Designing a nanobody against a phosphotransferase IIB component

The target is fructose-like phosphotransferase enzyme IIB component 1 from Bacillota, and the sequence used may be just one domain of it.

Target sequence: MSKKIVGICACPVGIAHTYMAADAIEAAAKKLGYKSKVETQGSTGIEEKLSAKDLEEADLVIIATAVKLQEEDRLNGFEDKTVRVTLKDAITKSKEIIEENI

Starting nanobody, 119 residues: EVQLVESGGGLVKPGGSLRLSCAASGFTIRSQVMFWFRQAPGKEREFVSAIRPSGSTKYADSVKGRFTISRDNAKNSLYLQMNSLRAEDTAVYYCVTLMVEGGLILDYWGQGTLVTVSS

Here is the predicted structure of the unmutated complex.
Amino acid sequence: MSKKIVGICACPVGIAHTYMAADAIEAAAKKLGYKSKVETQGSTGIEEKLSAKDLEEADLVIIATAVKLQEEDRLNGFEDKTVRVTLKDAITKSKEIIEENI
Amino acid sequence: EVQLVESGGGLVKPGGSLRLSCAASGFTIRSQVMFWFRQAPGKEREFVSAIRPSGSTKYADSVKGRFTISRDNAKNSLYLQMNSLRAEDTAVYYCVTLMVEGGLILDYWGQGTLVTVSS
């Protein structure tokens, strides 16, 4: 059964970097044969919002943010499968991040 | 060498339409997140729209339902169809992409095309 990667990318100032990070995570997951869903938060609002089921089903949760997340309570209980990285690292190193943490 | 060249700007009355084009060279647009940004006089550059390699599209709230981003991979070109234009859409419109080179994120911007919406 294919593993699932979920992510949240957030930066209210740098929406282009936010979309780049989300795309990099999704592309890396696809290259590795994994399913993915990545939420973005920014000036365009919340897109592809992760549900509690999405978080429960995930094998890895990647948090790529330049700011402290609002409503971090969604992540309570998932710490053992969550990694926090910068947006730059998500953009440039997503394959390695997934390989090292899944 | 990466180059982005916008065209299609001009003067249009409120409620009118324009189609912007961006000819890309030095890379394949299908493999990149492609953006439209704009800058109104005296204001900072702002996000307008994006299209991802998957074909998924994103829009600023101010343009949703009026603007449509698209691409033609065979022509290596990006487009912005702008309908129901308003005075607040007056700006220089830029075609933009970001690339990872040597561990750095590099921005590539075209020179821009001016859209003026005025009675």

The site is mostly helical. The target offers nonpolar surface at I15, A16, Y19, M20 and I91, alongside polar H17 and T92, acidic D23 and E26, and basic K88. Its loop residues T44 and E47 also contribute.

Numbering runs sequentially along each chain and follows no antibody scheme. Each round makes replacements in the best nanobody so far, called the parent sequence. All structures and effects on binding are a prediction model's estimates, not measurements.

Round 1. Q: In the binder, CDR1's V33 rests on target M20 and D23, and CDR2's R52 forms a salt bridge with target E26. Can V33D with R52S be regarded as beneficial? A: No, the pair is predicted to be highly detrimental. No reliable pose emerges. Placing an acid near target D23 while removing a positive charge may create repulsion.

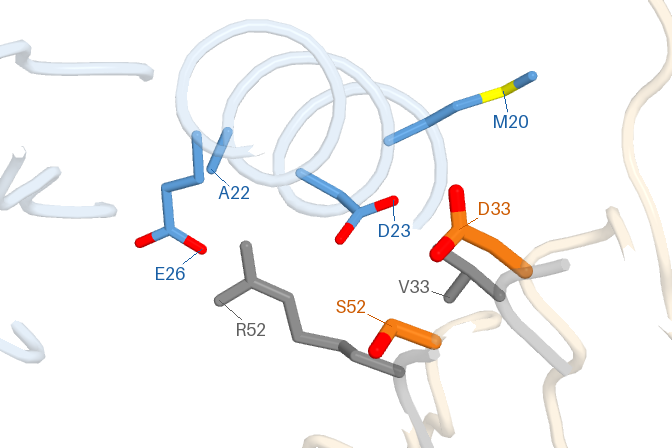
V33D and R52S near target M20, D23 and E26, with old side chains gray, new ones orange and target residues blue. In every panel, a dashed line is a polar contact in that particular model; the description keeps to bonds found in a majority of the models.

Round 2. Q: Binder R52 pairs with target E26, while L98 in CDR3 covers target A16, H17 and M20. How do R52W and L98W rate for binding? A: Very harmful, the prediction suggests. The nanobody cannot be placed with confidence, perhaps because two bulky indole rings need more room than the interface offers.

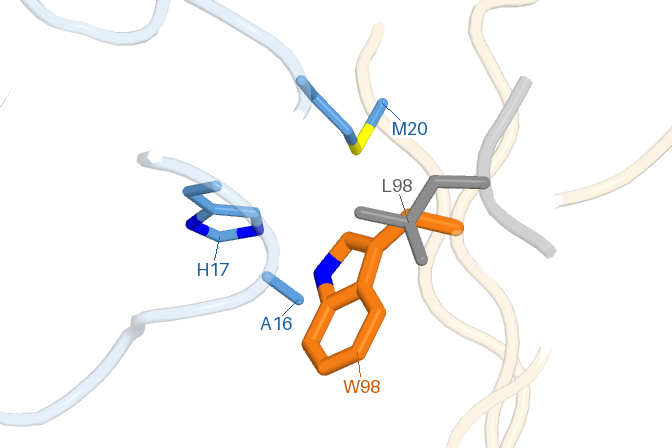
L98W beside target A16, H17 and M20.

Round 3. Q: K58 in CDR2 lies against target Y19, and D107 in CDR3 has no consistent partner. Do K58P and D107E leave binding intact? A: Yes, and they improve predicted binding, so both enter the parent sequence. P58 keeps the tyrosine contact, and E107 grazes target H17. Binder R52 now meets target Y19 too, although binder V33 and F37 lose contacts. Proline may steady the backbone here, but neither replacement can be credited alone.

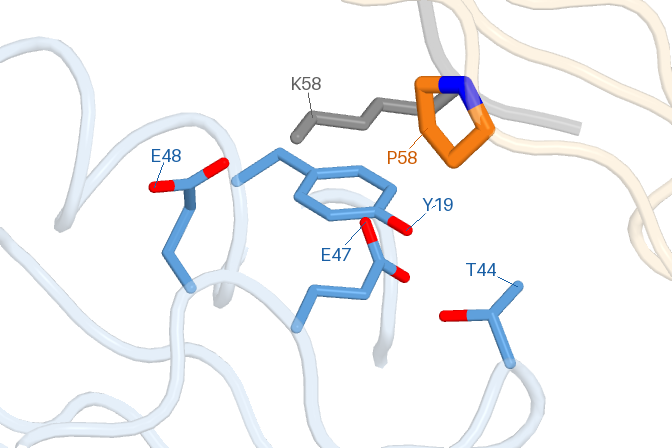
K58P with target Y19, T44, E47 and E48.

Round 4. Q: Binder P58 touches target Y19, and I105 in CDR3 spans target H17, K88 and I91. Would a variant with P58K and I105V outcompete the parent sequence? A: No, it is expected to lose badly. K58 keeps the tyrosine contact and adds a salt bridge to target E48, but V105 reaches only target I91. The shorter side chain, the lost proline or both probably outweigh the new charge pair.

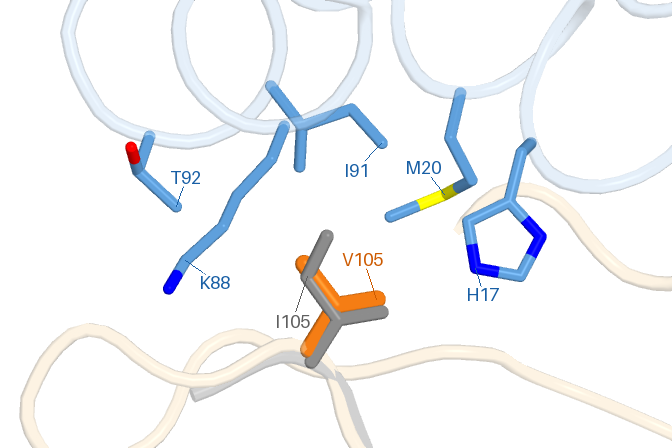
I105V among target H17, K88, I91 and T92.

Round 5. Q: Binder P58 sits on target Y19, while M99 in CDR3 only brushes target M20. If P58K and M99L were adopted, would they be worth keeping? A: No, modelled binding declines. K58 forms a salt bridge with target E47, and L99 makes no lasting contact. Both variants that restore lysine lose the contact between binder R52 and target Y19, hinting that proline helps arrange CDR2.

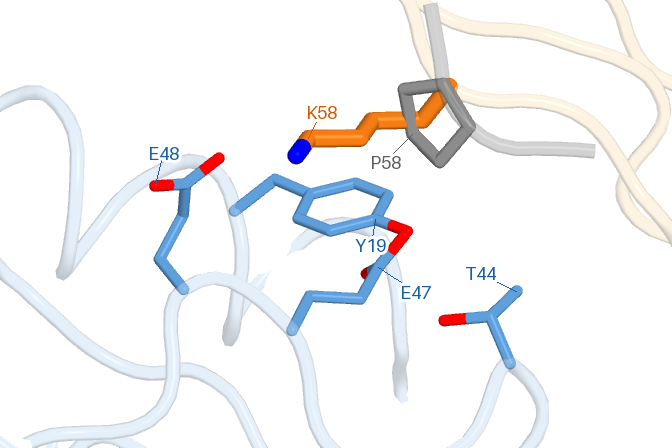
P58K near target Y19, E47 and E48.

Round 6. Q: Binder R52 now rests on target Y19 and D23 and forms salt bridges with target D23 and E26, while G102 in CDR3 has no stable contact. Can R52F with G102R be regarded as beneficial? A: Yes, the computed effect is beneficial, and both join the parent sequence. F52 lies against target Y19 and D23, binder V33 regains target M20 and D23, and R102 finds no regular partner. Aromatic packing may compensate for the lost salt bridges, though an indirect contribution from R102 remains possible.

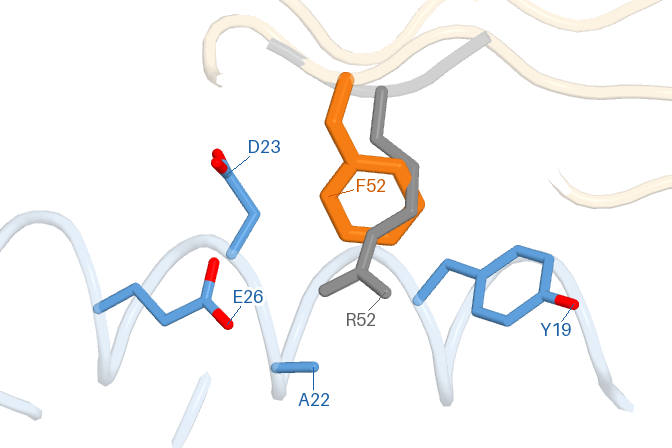
R52F beside target Y19, A22, D23 and E26.

Round 7. Q: S54 in CDR2 makes no persistent contact, and binder M99 skims target M20. How do S54N and M99A rate? A: Most likely neutral by prediction, so the parent sequence stays. N54 makes a hydrogen bond to target E26, and A99 still skims the methionine. The new bond may merely replace bonds to water, giving little net gain.

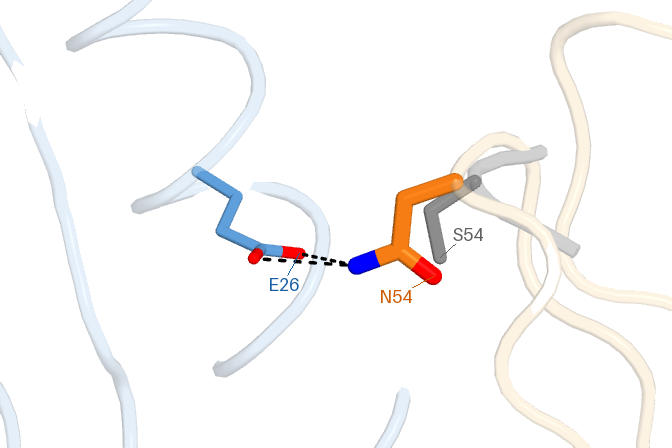
S54N and target E26.

Round 8. Q: A50 in CDR2 touches target Y19, and binder F52 touches target Y19 and D23. Do A50V and F52Y leave binding intact? A: No, they severely impair predicted binding. Both positions keep their partners, but binder P58 leaves target Y19, and binder L98 and I105 leave target H17. The added bulk may nudge the whole nanobody out of its close fit.

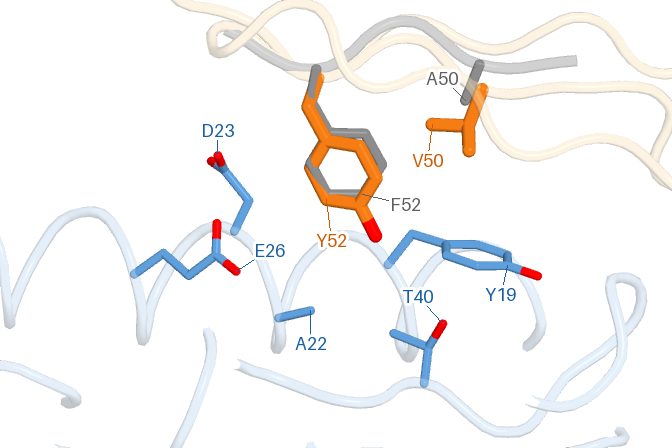
A50V and F52Y with target Y19, D23, E26 and T40.

Round 9. Q: Binder F52 covers target Y19 and D23, and its CDR2 neighbor P53 also meets that aspartate. Would a variant with F52H and P53T outcompete the parent sequence? A: No, it is predicted to lose. Both new residues form hydrogen bonds to target D23, while binder V33 loses target M20. The polar bonds apparently do not repay the loss of a nonpolar ring and a rigid proline.

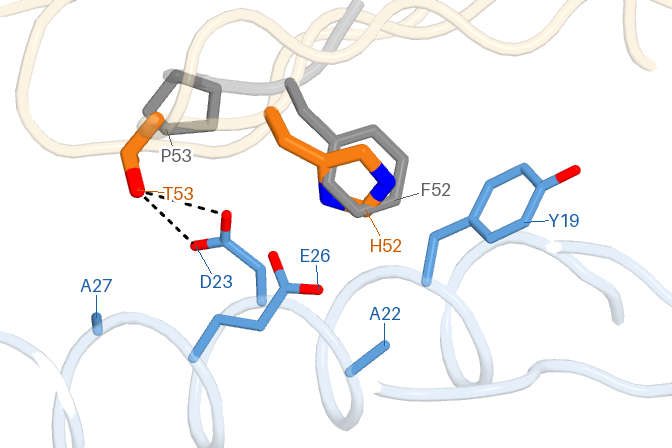
F52H and P53T near target Y19, D23 and E26.

Round 10. Q: F35 in CDR1 lies across target A16 and Y19, and Y59 in CDR2 grazes target T44. Would F35I and Y59R be worth keeping? A: No, computed binding declines. I35 retains only target A16, R59 brushes target E47, and binder V33 loses target M20. Isoleucine probably lacks the reach that lets phenylalanine meet the tyrosine.

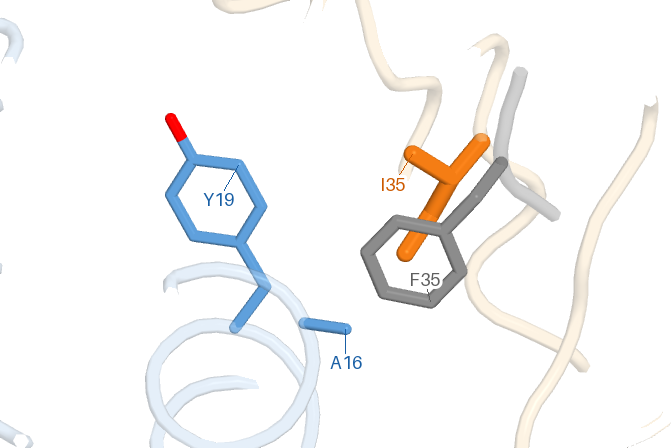
F35I beside target A16 and Y19.

Round 11. Q: Binder P58 rests on target Y19, and V100 in CDR3 on target I91 and T92. Can P58L with V100L be regarded as beneficial? A: No, the modelled effect is strongly detrimental. L58 adds target E47, but L100 loses target I91. Binder A50 and V33 also part from target Y19 and M20, respectively. The longer side chains may disturb the fit even though they remain hydrophobic.

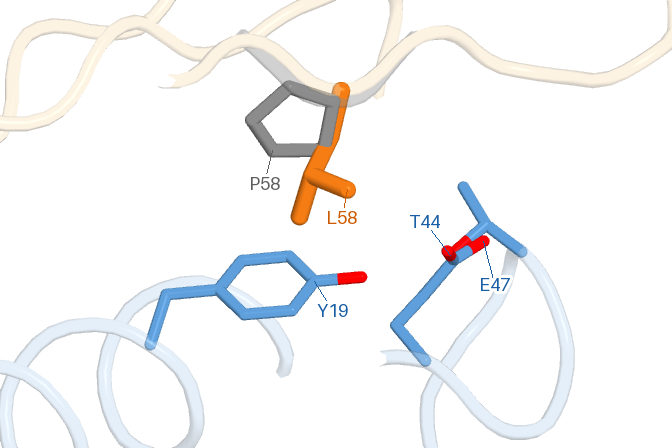
P58L with target Y19, T44 and E47.

Round 12. Q: Binder A50 meets target Y19, and binder I105 nestles among target H17, K88, I91 and T92. How do A50I and I105D rate? A: They are expected to be very harmful. With no dependable pose, contacts cannot explain the result. Isoleucine may crowd the tyrosine, and burying aspartate could be costly despite the nearby lysine.

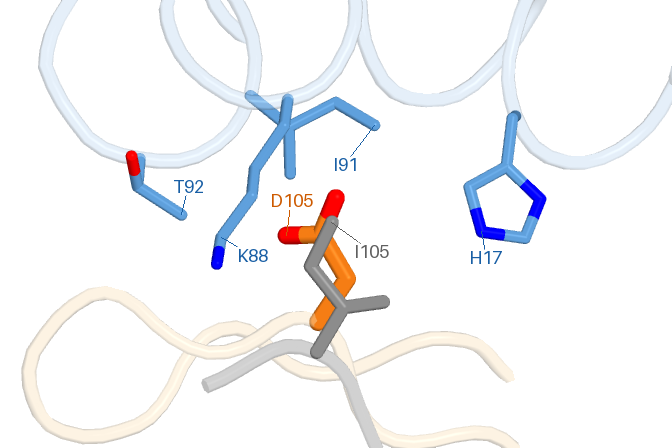
I105D, overlaid on the parent's pose, with target H17, K88, I91 and T92.

Round 13. Q: Binder F35 and F52 share target Y19 and also touch target A16 and D23, respectively. Do F35Q and F52W leave binding intact? A: No, predicted binding suffers greatly. The binding arrangement becomes uncertain. Making one ring position polar while enlarging the other plausibly disrupts packing around the tyrosine.

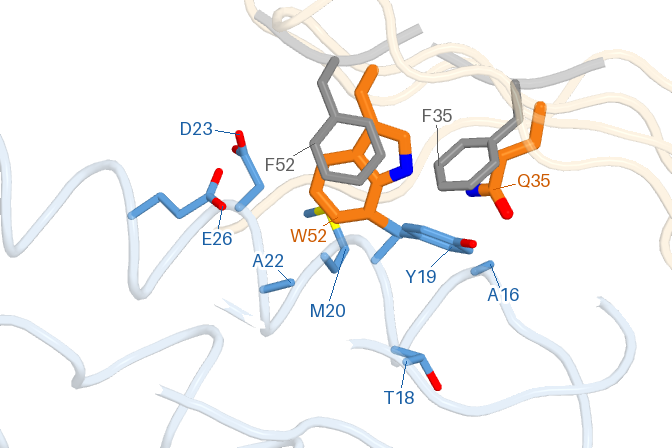
F35Q and F52W near target A16, Y19, M20 and D23.

Round 14. Q: Binder P53 contacts target D23, and binder L98 contacts target A16, H17 and M20. Would a variant with P53A and L98V outcompete the parent sequence? A: No, it is predicted to lose by a wide margin. No trustworthy pose results. Alanine may loosen CDR2, and valine may be too short to cover the helix as leucine does.

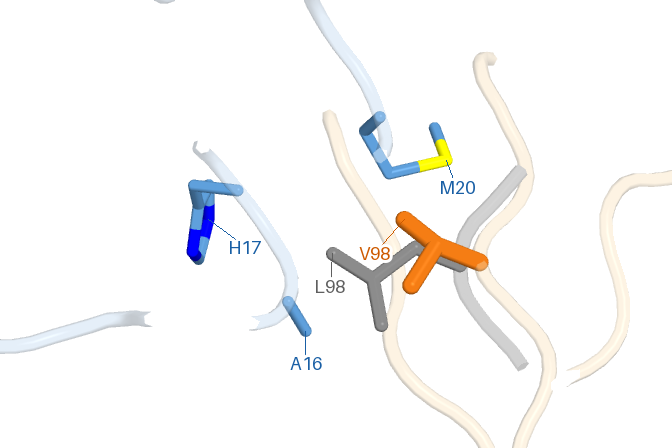
L98V beside target A16, H17 and M20.

Round 15. Q: Binder F35 spans target A16 and Y19, and binder F52 spans target Y19 and D23. If F35L and F52L were adopted, would they be worth keeping? A: No, expected binding falls. L35 keeps only target A16 and L52 only target Y19, which binder V33 now touches as well. Hydrophobicity alone seems insufficient, since each flat ring reaches surface that leucine misses.

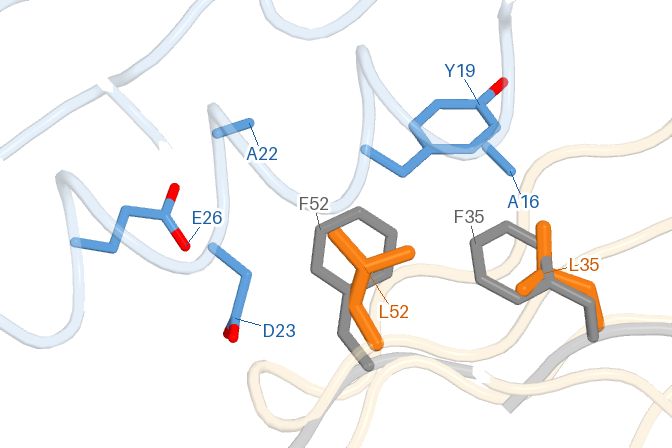
F35L and F52L with target A16, Y19 and D23.

Round 16. Q: Binder F52 and P58 both lie against target Y19, with F52 also meeting target D23. Can F52W with P58L be regarded as beneficial? A: No, the pair is computed to be highly detrimental. The pose is unresolved, as in every variant carrying W52. That suggests tryptophan is too large here, although it always comes with another replacement.

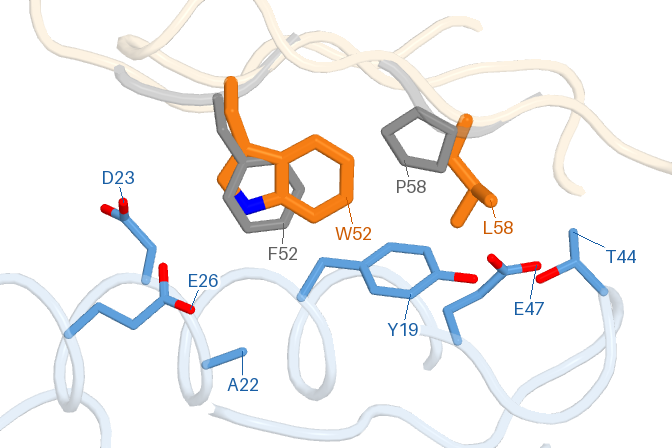
F52W and P58L near target Y19, D23, T44 and E47.

Round 17. Q: Binder P53 touches target D23, and binder P58 touches target Y19. How do P53D and P58G rate? A: Very harmful, according to the prediction. D53 puts a negative charge close to target D23, and G58 hardly reaches the tyrosine. Repulsion, reduced packing and a more flexible backbone could all contribute.

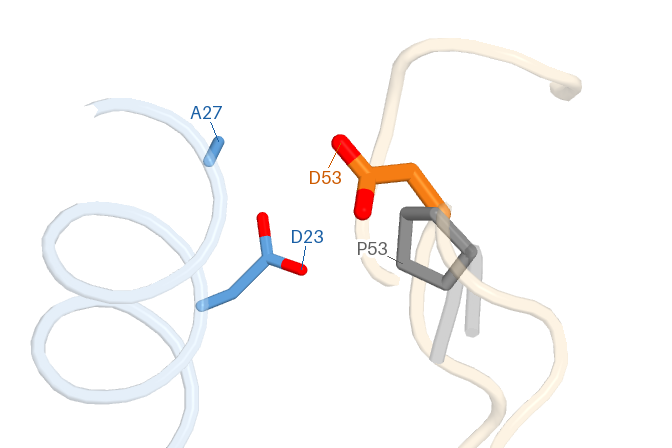
P53D beside target D23 and A27.

Round 18. Q: Binder V33 rests on target M20 and D23, and binder I105 on target H17, K88, I91 and T92. Do V33I and I105V leave binding intact? A: No, they impair modelled binding. I33 trades target M20 for Y19, and V105 again holds only target I91. The resemblance to round 4 suggests that isoleucine's extra carbon matters at binder position 105.

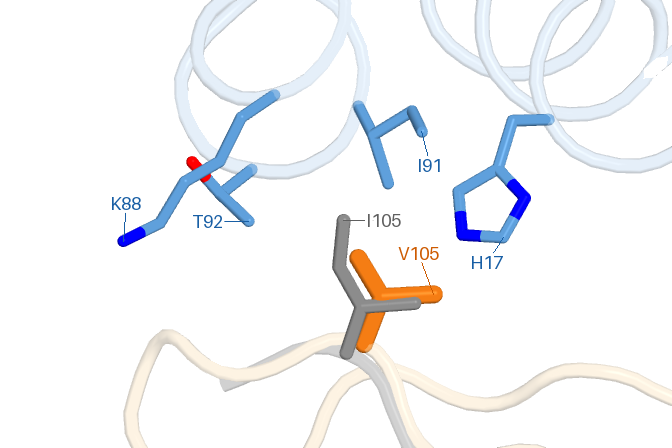
I105V among target H17, K88, I91 and T92.

The best design is the one from round 6, carrying R52F, K58P, G102R and D107E. It is predicted to bind far better than the start, and its interface is modelled with confidence.

Final sequence: EVQLVESGGGLVKPGGSLRLSCAASGFTIRSQVMFWFRQAPGKEREFVSAIFPSGSTPYADSVKGRFTISRDNAKNSLYLQMNSLRAEDTAVYYCVTLMVERGLILEYWGQGTLVTVSS

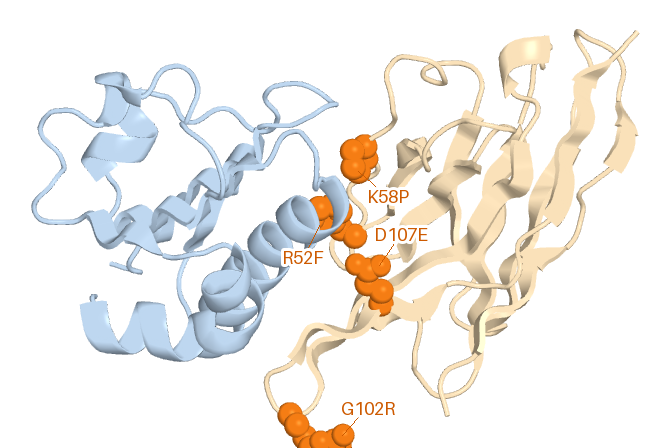
The whole final complex, with the target pale blue, the binder pale orange and side chains that differ from the start as orange spheres.

The predictions favor a closely fitted, mostly nonpolar surface around target Y19. On the binder, that means phenylalanine at 35 and 52, a small alanine at 50 and proline at 58. Binder V33 and P53 cover target D23, with V33 also reaching target M20. Framework F37 meets target A16, and framework F47 meets target I15, Y19 and T44, though neither position is varied.

In CDR3, they favor aliphatic side chains of particular lengths: L98 against target A16, H17 and M20, V100 against target I91 and T92, and I105 linking target H17 to K88, I91 and T92. Binder R102 and E107 are carried along with no clear interface role.

Because replacements come in pairs, these individual preferences are inferences. Still, the predictions argue against acids at binder positions 33, 53 and 105, extra bulk at 50 and 52, shorter side chains at 98 and 105, and removing either CDR2 proline. They favor preserving close packing over trading it for another hydrogen bond or salt bridge.